# Mutating an antibody Fv against a thioredoxin family protein

The starting design was an antibody Fv modelled against a thioredoxin family protein from Pseudomonadota.

Target: MASRLRLYTRKGCGLCDEMLAQAEPVAQRFGLTIDTVDIDADADLRDRYNTLIPVLVLDRTEVCHHFFDQAALERALTGMSTHG

Starting design: VH: QVQLVQSGGEVKKPGASVKVSCKASGYNIDVLLISWVRQAPGQGLEWMGWILLNNGRTNYEQKFQGRVTMTTDTSTGTAYMELRSLTSDDTAVYYCARDAGYDGSSYYYYGMGVWGQGTTVTVSS VL: DIQLTQSPDSLAVSLGERATINCKSSQSLTGRLSKISYLAWYQQKPGQPPKLLIYWASDRASGVPDRFSGSGSGTDFTLTISSLQAEDVAVYYCQQFQGYKWTFGGGTKVDIK

The predicted pose of the binder on its target:
């Protein structure tokens, strides 16, 4: 039903804070909020993402990691609206 | 034990280019990000940009955009900074630096805690 | 771009007295998620590379003496040397590392007098 935009993060991650700050206004234009997920709360998430954070994911597909990619997010969100 | 070892000082003429190397030495070279900082004689520190060693992605300070190229050689753990079209205003000590607190689980955490020894570049006619 | 303004440009402090250095940012350095201030302080002695003293505005780097402390948040930050020692004669820089482009303050020279 509703698509989910998630940001995989860690406490004290400056790049994570920056990605969230840049992604939020873009997500808002498409009516979405960003759910943050602390990878240190789950050993499997830590193993998977420890060297990749921040990772922005729409549903099950990575949008970008380390650095925010506005064009990639806009393309992903525009493609989502065709199923609306 | 992990140190950043830079190439030796250079004297250049205006209009030339300089390429400075920065090699992580020691047995643990799992470094994500190298920042380049310069300091002209009697002046403060000036951030030039950084490069991610694992994929070569860069971000440059606007002042240097178009004149600087940062690259990596992942096989040797070496970062390079090339500055083109030199003028006398480019006379400075050039430093590379990385995060202080890397423990294999975080890439970008504490600020610049490990610095190279500096490379003096002198641009004179 | 985020600008950092340090004050004063220089100060002279008697041995054993308190030295106070200010750094003002043109924008908040507070992380949106973490609430951490992404500001560091460095010490640089003549002929040496800078040395990290403080990160996250107030946390001392490993091996830094207790007389060094950082405080502040948002846009206003302070480095304090509670009892100045002879080896503390240096230039001190603040540096922001929020986002993708970083900047240094102009520096503050500390001397003993």
């Amino acid at each position: 039903m509703a698509s989910r935009l998630r940001l995989y993060t860690r406490k004290g991650c400056g790049l994570c804070d920056e990605m969230l700050a840049q992604a939020e206004p873009v997500a808002q234009r498409f009516g979405l909020t960003i759910d943050t997920v602390d990878i240190d709360a789950d050993a499997d998430l830590r193993d998977r993402y420890n060297t990749l954070i921040p990772v922005l994911v729409l549903d099950r597909t990575e949008v970008c990691h380390h650095f925010f990619d506005q064009a990639a997010l806009e393309r992903a969100l525009t493609g989502m609206s065709t199923h609306g | 034990q992990v140190q950043l070892v830079q190439s030796g000082g250079e004297v250049k003429k205006p209009g030339a280019s300089v390429k400075v190397s920065c090699k992580a030495s020691g047995y643990n070279i799992d470094v994500l990000l190298i920042s380049w900082v310069r300091q002209a004689p009697g002046q403060g520190l000036e951030w030039m940009g950084w490069i991610l060693l694992n994929n070569g992605r860069t971000n440059y300070e606007q002042k240097f955009q178009g004149r600087v190229t940062m690259t990596t050689d992942t096989s040797t753990g070496t970062a390079y900074m090339e500055l083109r079209s030199l003028t006398s205003d480019d006379t400075a000590v050039y430093y590379c630096a990385r995060d202080a607190g890397y423990d294999g689980s975080s890439y970008y955490y504490y600020g610049m805690g490990v610095w190279g020894q500096g490379t003096t570049v002198t641009v004179s006619s | 771009d985020i600008q950092l303004t340090q004050s004063p440009d220089s100060l002279a402090v008697s041995l054993g007295e308190r030295a106070t250095i200010n750094c003002k940012s043109s924008q908040s350095l507070t992380g949106r998620l973490s609430k951490i201030s992404y500001l560091a302080w460095y010490q640089q002695k003549p002929g040496q590379p800078p040395k990290l003293l403080i990160y996250w505005a107030s946390d001392r780097a490993s091996g830094v003496p207790d007389r060094f402390s950082g405080s502040g948040s948002g846009t206003d930050f302070t480095l304090t040397i509670s009892s100045l020692q002879a080896e503390d004669v240096a230039v001190y820089y603040c540096q922001q590392f929020q986002g993708y482009k970083w900047t240094f303050g102009g520096g503050t020279k500390v001397d003993i007098k």

CDR-L1 lay along the target helix bearing Asp17 and Glu24, while CDR-H2 and CDR-L3 met at Phe67 in a target loop. CDR-H3 reached Gly12, Asn50 and Thr51. Numbering is sequential along each chain; binder residues are labelled VH or VL, and all others are the target's.

All structures were computed, and each effect on binding reflects how a prediction model judged the interface, not a measurement. Each variant was built on, and compared with, the best design so far, called the baseline.

## 1. VH G104F

VH Gly104, in CDR-H3, had no consistent target contact. G104F yielded a binder predicted to grip less firmly than the baseline, and was discarded. No reliable pose emerged, but the loop may have needed glycine's flexibility.

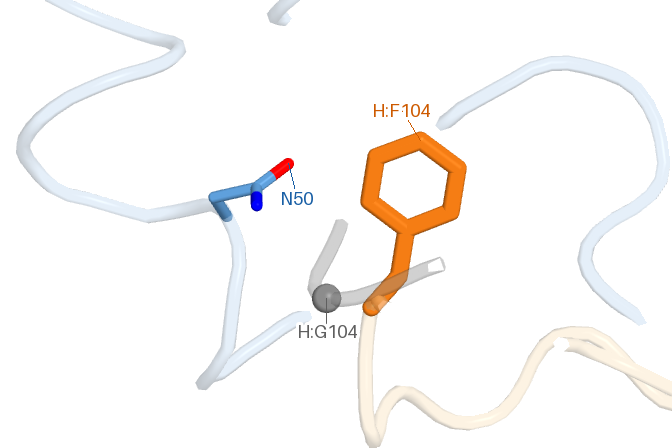
VH G104F near Asn50, laid onto the earlier pose, with the old side chain gray, the new one orange and target residues blue. Throughout, dashed lines are the polar contacts of just the one model drawn; only those that persist from model to model count as bonds in the text.

## 2. VH L52S

VH Leu52, in CDR-H2, packed against Phe67. L52S produced a predicted gain in binding and became the baseline. Serine still touched Phe67, while VL Arg32 lost Ala21. The contacts did not explain the gain.

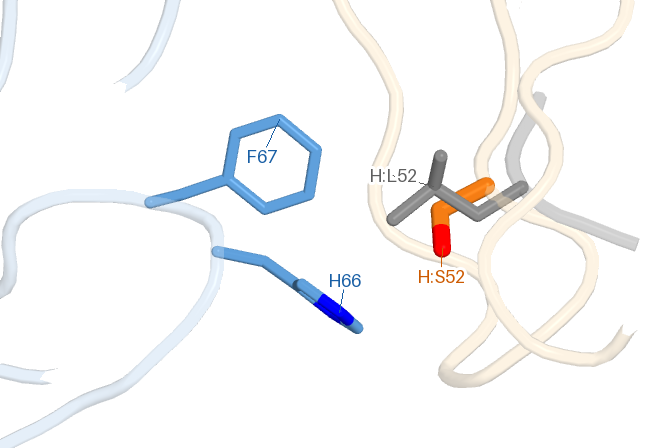
VH L52S beside His66 and Phe67.

## 3. VL L33V

VL Leu33, in CDR-L1, packed against Thr9 and Thr36, and its backbone hydrogen-bonded to Asp17. The L33V substitution reduced predicted affinity and was dropped. The hydrogen bond survived, but the packing disappeared, probably because valine was too short. VL Arg32 also lost Leu20.

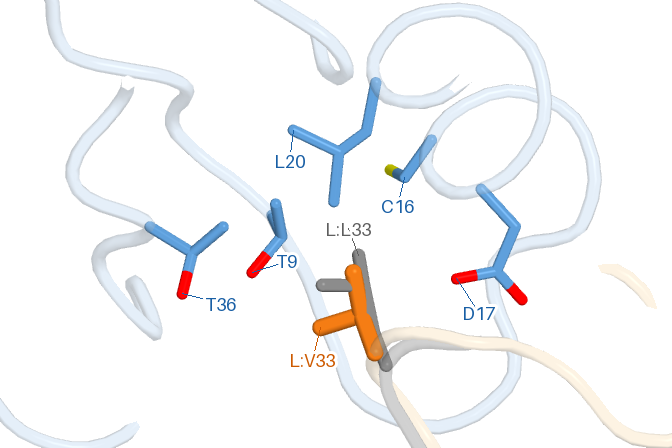
VL L33V with Thr9, Asp17, Leu20 and Thr36.

## 4. VL Y100T

VL Tyr100, in CDR-L3, rested against Leu15, Glu18 and Phe67 and hydrogen-bonded to the Phe68 backbone. For Y100T, computed binding was sharply down, and the baseline stood. The model could not place the binder confidently. Threonine presumably lacked the reach to bridge helix and loop.

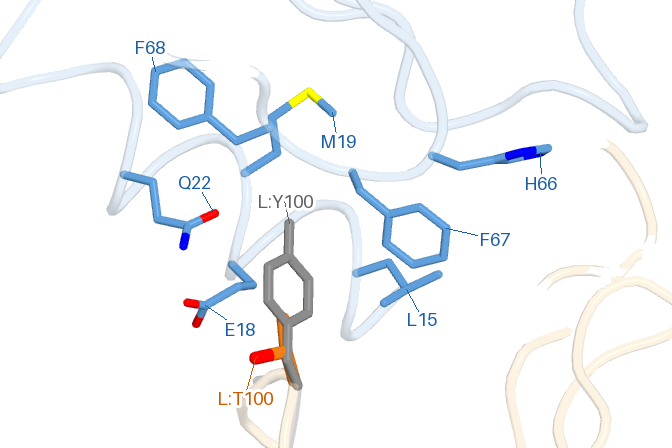
VL Y100T with Leu15, Glu18, Phe67 and Phe68.

## 5. VH V31I, VH Y107I, VL R32Y and VL Y100D

VH Val31, in CDR-H1, had no regular contact, and VH Tyr107, in CDR-H3, touched Thr51. VL Arg32, in CDR-L1, contacted Asp17 and Leu20 and formed a salt bridge with Glu24, while VL Tyr100 spanned Leu15, Glu18, Phe67 and Phe68.

Together, the mutations appeared to hurt predicted binding severely and were discarded. No dependable pose remained. Removing a positive charge and adding a negative one beside an acidic helix may have contributed, but no mutation was isolated.

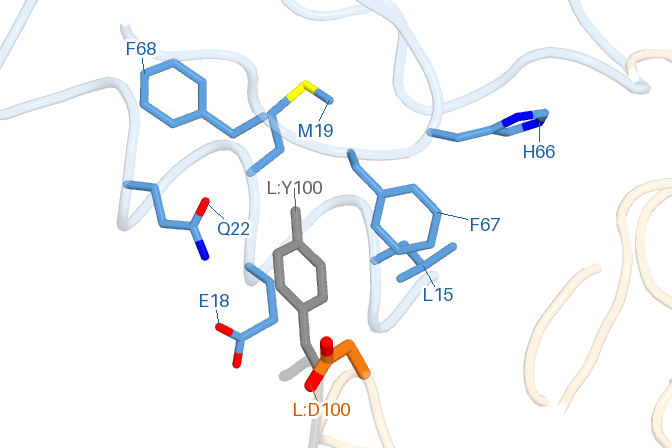
VL Y100D with Leu15, Glu18, Phe67 and Phe68.

## 6. VL G99S

VL Gly99, in CDR-L3, only grazed Glu18. G99S yielded a binder expected to hold less firmly and was not kept. Serine also just brushed Glu18, and VH Ser52 lost Phe67. A side chain here may have disturbed the loop carrying VL Tyr100.

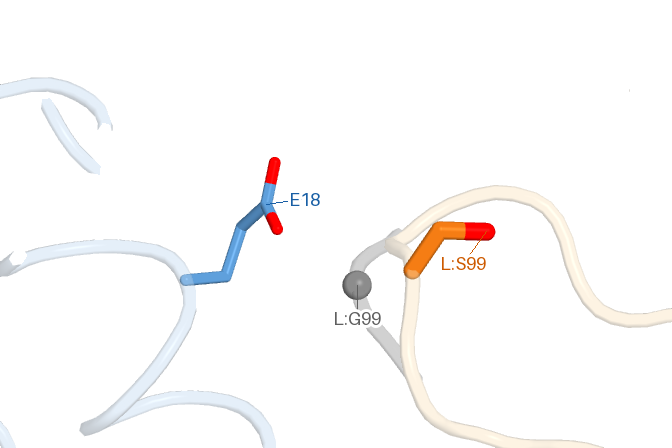
VL G99S beside Glu18.

## 7. VL Y100W

Y100W placed tryptophan where VL Tyr100 joined Leu15, Glu18 and Phe67 to the Phe68 backbone. It produced a large predicted loss in binding and was dropped. The pose was again uncertain. Aromaticity alone seemed insufficient: the site likely suited tyrosine's shape and hydroxyl position.

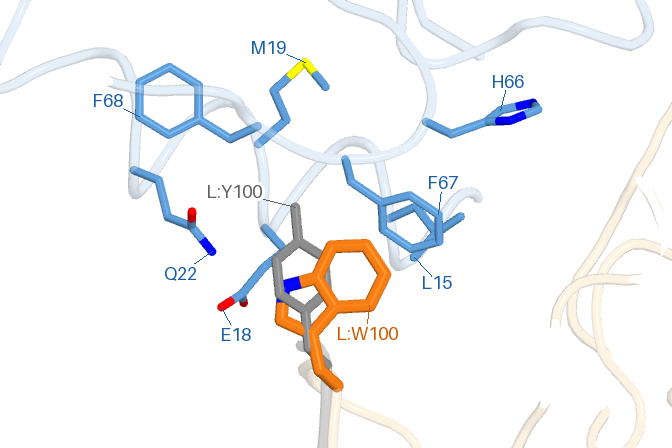
VL Y100W with Leu15, Glu18, Phe67 and Phe68.

## 8. VH L33G

VH Leu33, in CDR-H1, packed against Phe67. The L33G substitution greatly reduced predicted affinity, leaving the baseline unchanged. Glycine made no lasting contact, VH Ser52 lost Phe67, and VL Arg32 lost Leu20. New contacts arose from VH Asn55 to His65, VH Asn59 to Phe67 and VH Tyr107 to Asn50, but apparently could not replace leucine's hydrophobic cover.

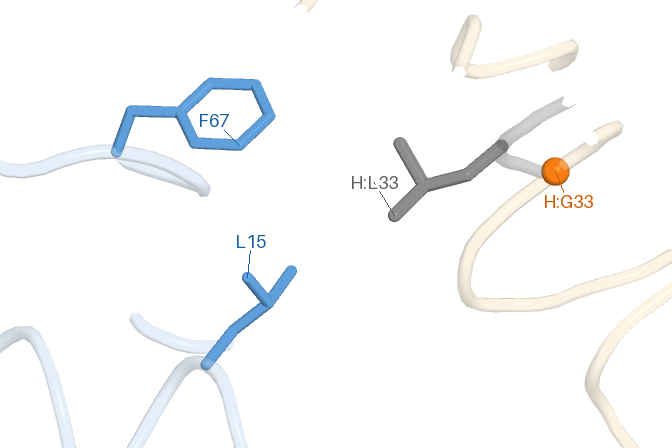
VH L33G with Leu15 and Phe67.

## 9. VH Y108R

VH Tyr108, in CDR-H3, lightly touched Arg10. With Y108R, computed binding was down, and the variant was set aside. Arginine packed against Arg10 and Gly12, hydrogen-bonded to the Lys11 backbone and formed a salt bridge with Asp40. Neighbouring residues gained contacts too, but repulsion from Arg10 may have outweighed these additions.

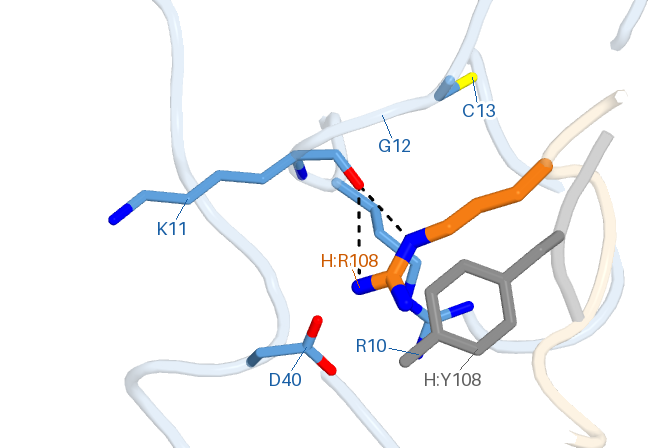
VH Y108R with Arg10, Lys11, Gly12 and Asp40.

## 10. VH R57I

VH Arg57, in CDR-H2, lay against Phe67. R57I seemed to hurt modelled binding and was not retained. Isoleucine kept that contact, while VL Leu33 lost Thr9. Arginine's long, flat-tipped cation may have suited the aromatic ring better.

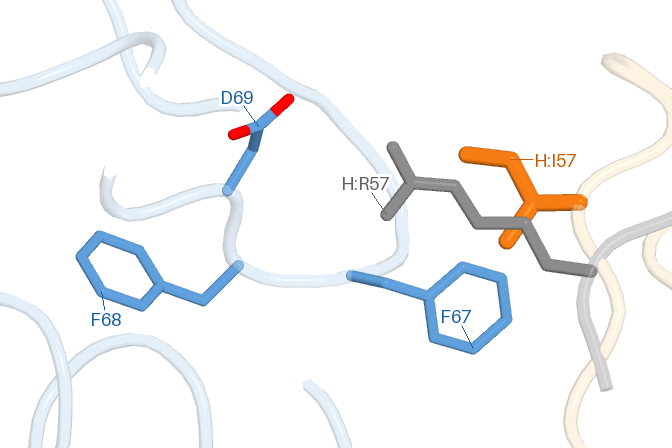
VH R57I with Phe67, Phe68 and Asp69.

## 11. VH V31S

VH Val31 had no persistent target contact. V31S yielded a binder predicted to grip less firmly and was discarded. Serine likewise made no steady contact, and the distant VL Arg32 lost Leu20. The cause was unclear.

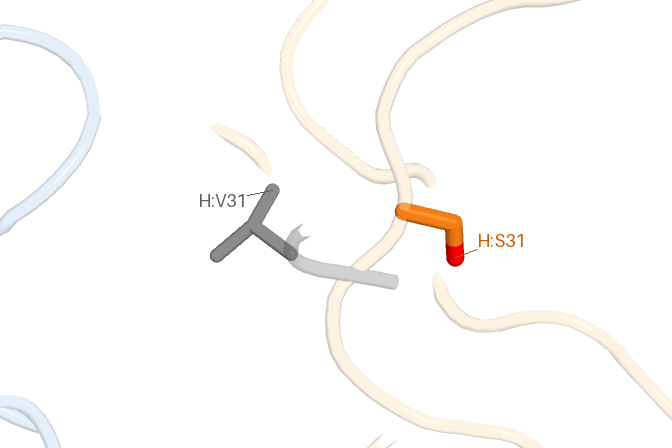
VH V31S, with the old binder laid onto the new pose and no target residue close enough to draw.

## 12. VL L33F

VL Leu33 touched Thr9 and Thr36 and bonded through its backbone to Asp17. L33F produced a predicted loss in binding and was dropped. Phenylalanine gave up these contacts and packed against Leu20, which VL Arg32 lost. The ring apparently settled elsewhere, without a polar anchor.

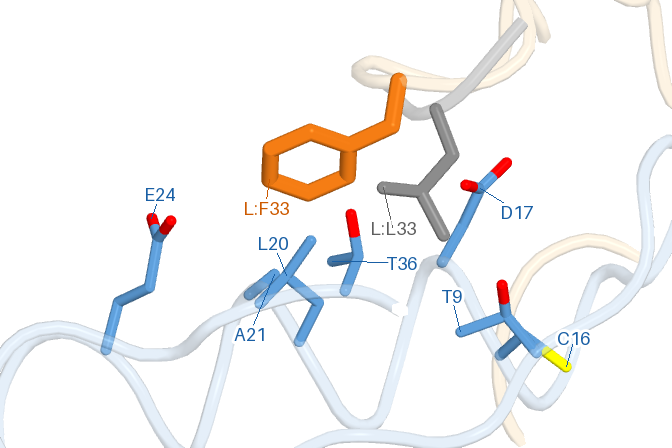
VL L33F with Thr9, Asp17, Leu20 and Thr36.

## 13. VH S52L, VL L33I, VL I36L and VL Y100L

VH Ser52 touched Phe67, VL Leu33 met Thr9, Asp17 and Thr36, and VL Ile36, in CDR-L1, skimmed Gly12. VL Tyr100 contacted Leu15, Glu18, Phe67 and Phe68. The combined substitutions reduced predicted affinity and were not carried forward.

VH Leu52 added His66, VL Ile33 added Cys16 and Leu20, and VL Leu36 reached Lys11. VL Leu100 kept Glu18 and Phe67 but lost Leu15 and the Phe68 hydrogen bond. That loss, or undoing the earlier L52S gain, could have offset the broader packing.

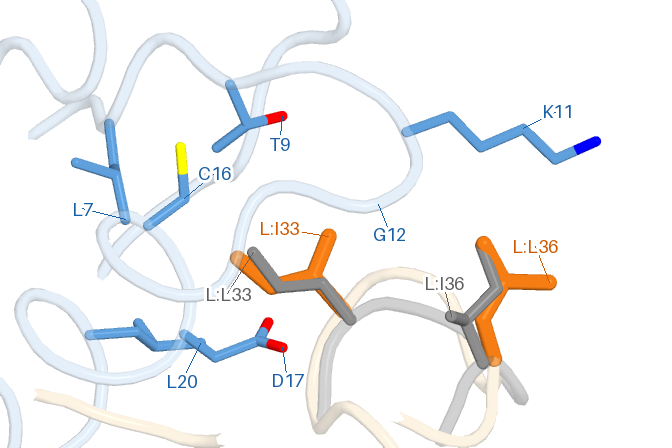
VL L33I and VL I36L with Thr9, Lys11, Asp17 and Leu20.

## 14. VH Y109L

VH Tyr109, in CDR-H3, packed against Leu15 and hydrogen-bonded to the Ile53 backbone in the baseline. For Y109L, computed binding was sharply up, and the variant became the baseline.

Leucine packed against Gly14 and Leu15. VH Tyr107 left Thr51, packed against Leu15 and formed backbone-to-backbone hydrogen bonds with Gly14 and Leu15. The smaller side chain probably let the loop settle onto the start of the helix, where exposed backbone amides often need partners.

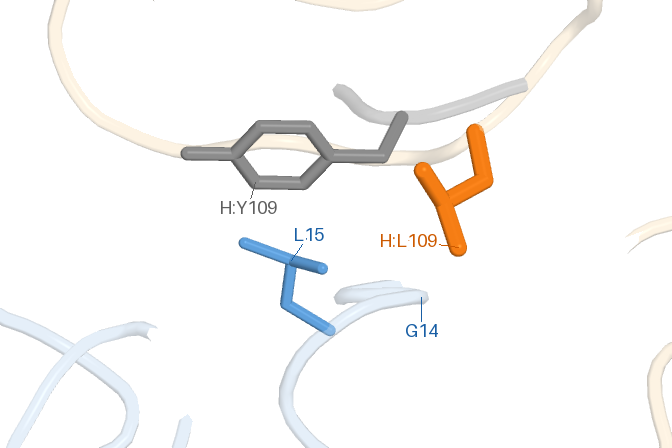
VH Y109L with Gly14 and Leu15, the old binder laid onto the new pose.

## 15. VH V31N, VH S106T, VL G31K and VL L33Y

VH Val31 lacked a steady contact, and VH Ser106, in CDR-H3, hydrogen-bonded to Arg10. In CDR-L1, VL Gly31 grazed Asp17, while VL Leu33 touched Thr9 and bonded to Asp17. Together, the mutations appeared to help predicted binding and were kept.

VH Asn31 brushed Thr51 and His66, and VH Thr106 retained its hydrogen bond while packing against Arg10 and Cys13. VL Lys31 lay against Asp17 and formed a salt bridge with Glu18. VL Tyr33 packed against Leu20 and Thr36 and hydrogen-bonded to Thr36, an anchor phenylalanine had lacked. Some neighbouring contacts were lost, including the VL Ser34 backbone bond to Asp17. Charge pairing and added packing plausibly helped, but no single mutation could be credited.

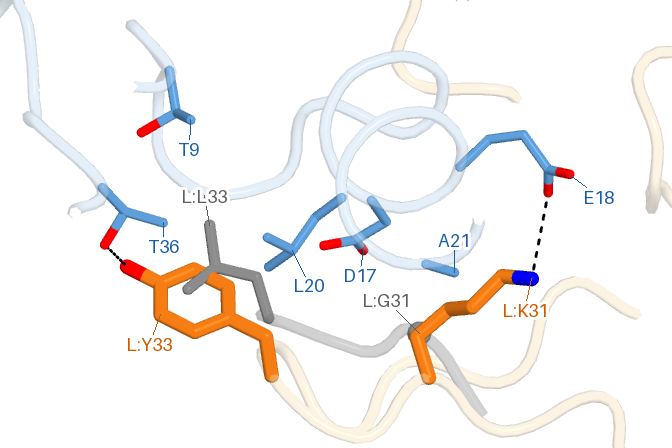
VL L33Y and VL G31K with Asp17, Glu18, Leu20 and Thr36.

## The best design

The best design combined VH V31N, L52S, S106T and Y109L with VL G31K and L33Y. Its interface was modelled confidently, and its predicted binding far exceeded that of the starting design.

Final design: VH: QVQLVQSGGEVKKPGASVKVSCKASGYNIDNLLISWVRQAPGQGLEWMGWISLNNGRTNYEQKFQGRVTMTTDTSTGTAYMELRSLTSDDTAVYYCARDAGYDGSTYYLYGMGVWGQGTTVTVSS VL: DIQLTQSPDSLAVSLGERATINCKSSQSLTKRYSKISYLAWYQQKPGQPPKLLIYWASDRASGVPDRFSGSGSGTDFTLTISSLQAEDVAVYYCQQFQGYKWTFGGGTKVDIK

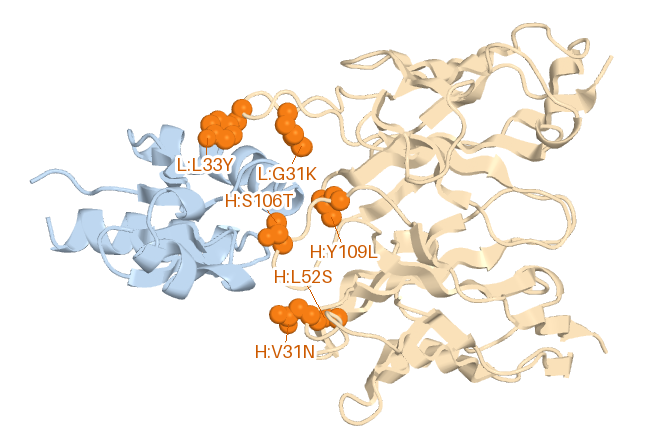
The final complex, with the target pale blue, the binder pale orange and side chains that differ from the start as orange spheres.

## What the target wants from a binder

The predictions favored enclosing Phe67 with VH Leu33, VH Trp50 and VH Arg57, with a small serine at VH 52. They favored tyrosine at VL 100, bridging Leu15 and Glu18 to Phe67 and Phe68. At Gly14 and Leu15, they preferred a compact hydrophobic leucine at VH 109, alongside backbone hydrogen bonds from VH Tyr107.

The acidic helix appeared to suit hydrogen-bond donors and cations: VL Ser34 and VL Tyr38 at Asp17, VL Lys31 at Glu18 and VL Arg32 at Glu24. VL Lys31, VL Tyr33 and VH Thr106 were supported only in combination.

The predictions disfavored replacing VL Tyr100, stripping the side chain from VH 33, placing arginine beside Arg10, using valine or phenylalanine at VL 33, and substituting VH Gly104 or VL Gly99. Extra contacts alone did not ensure better predicted binding.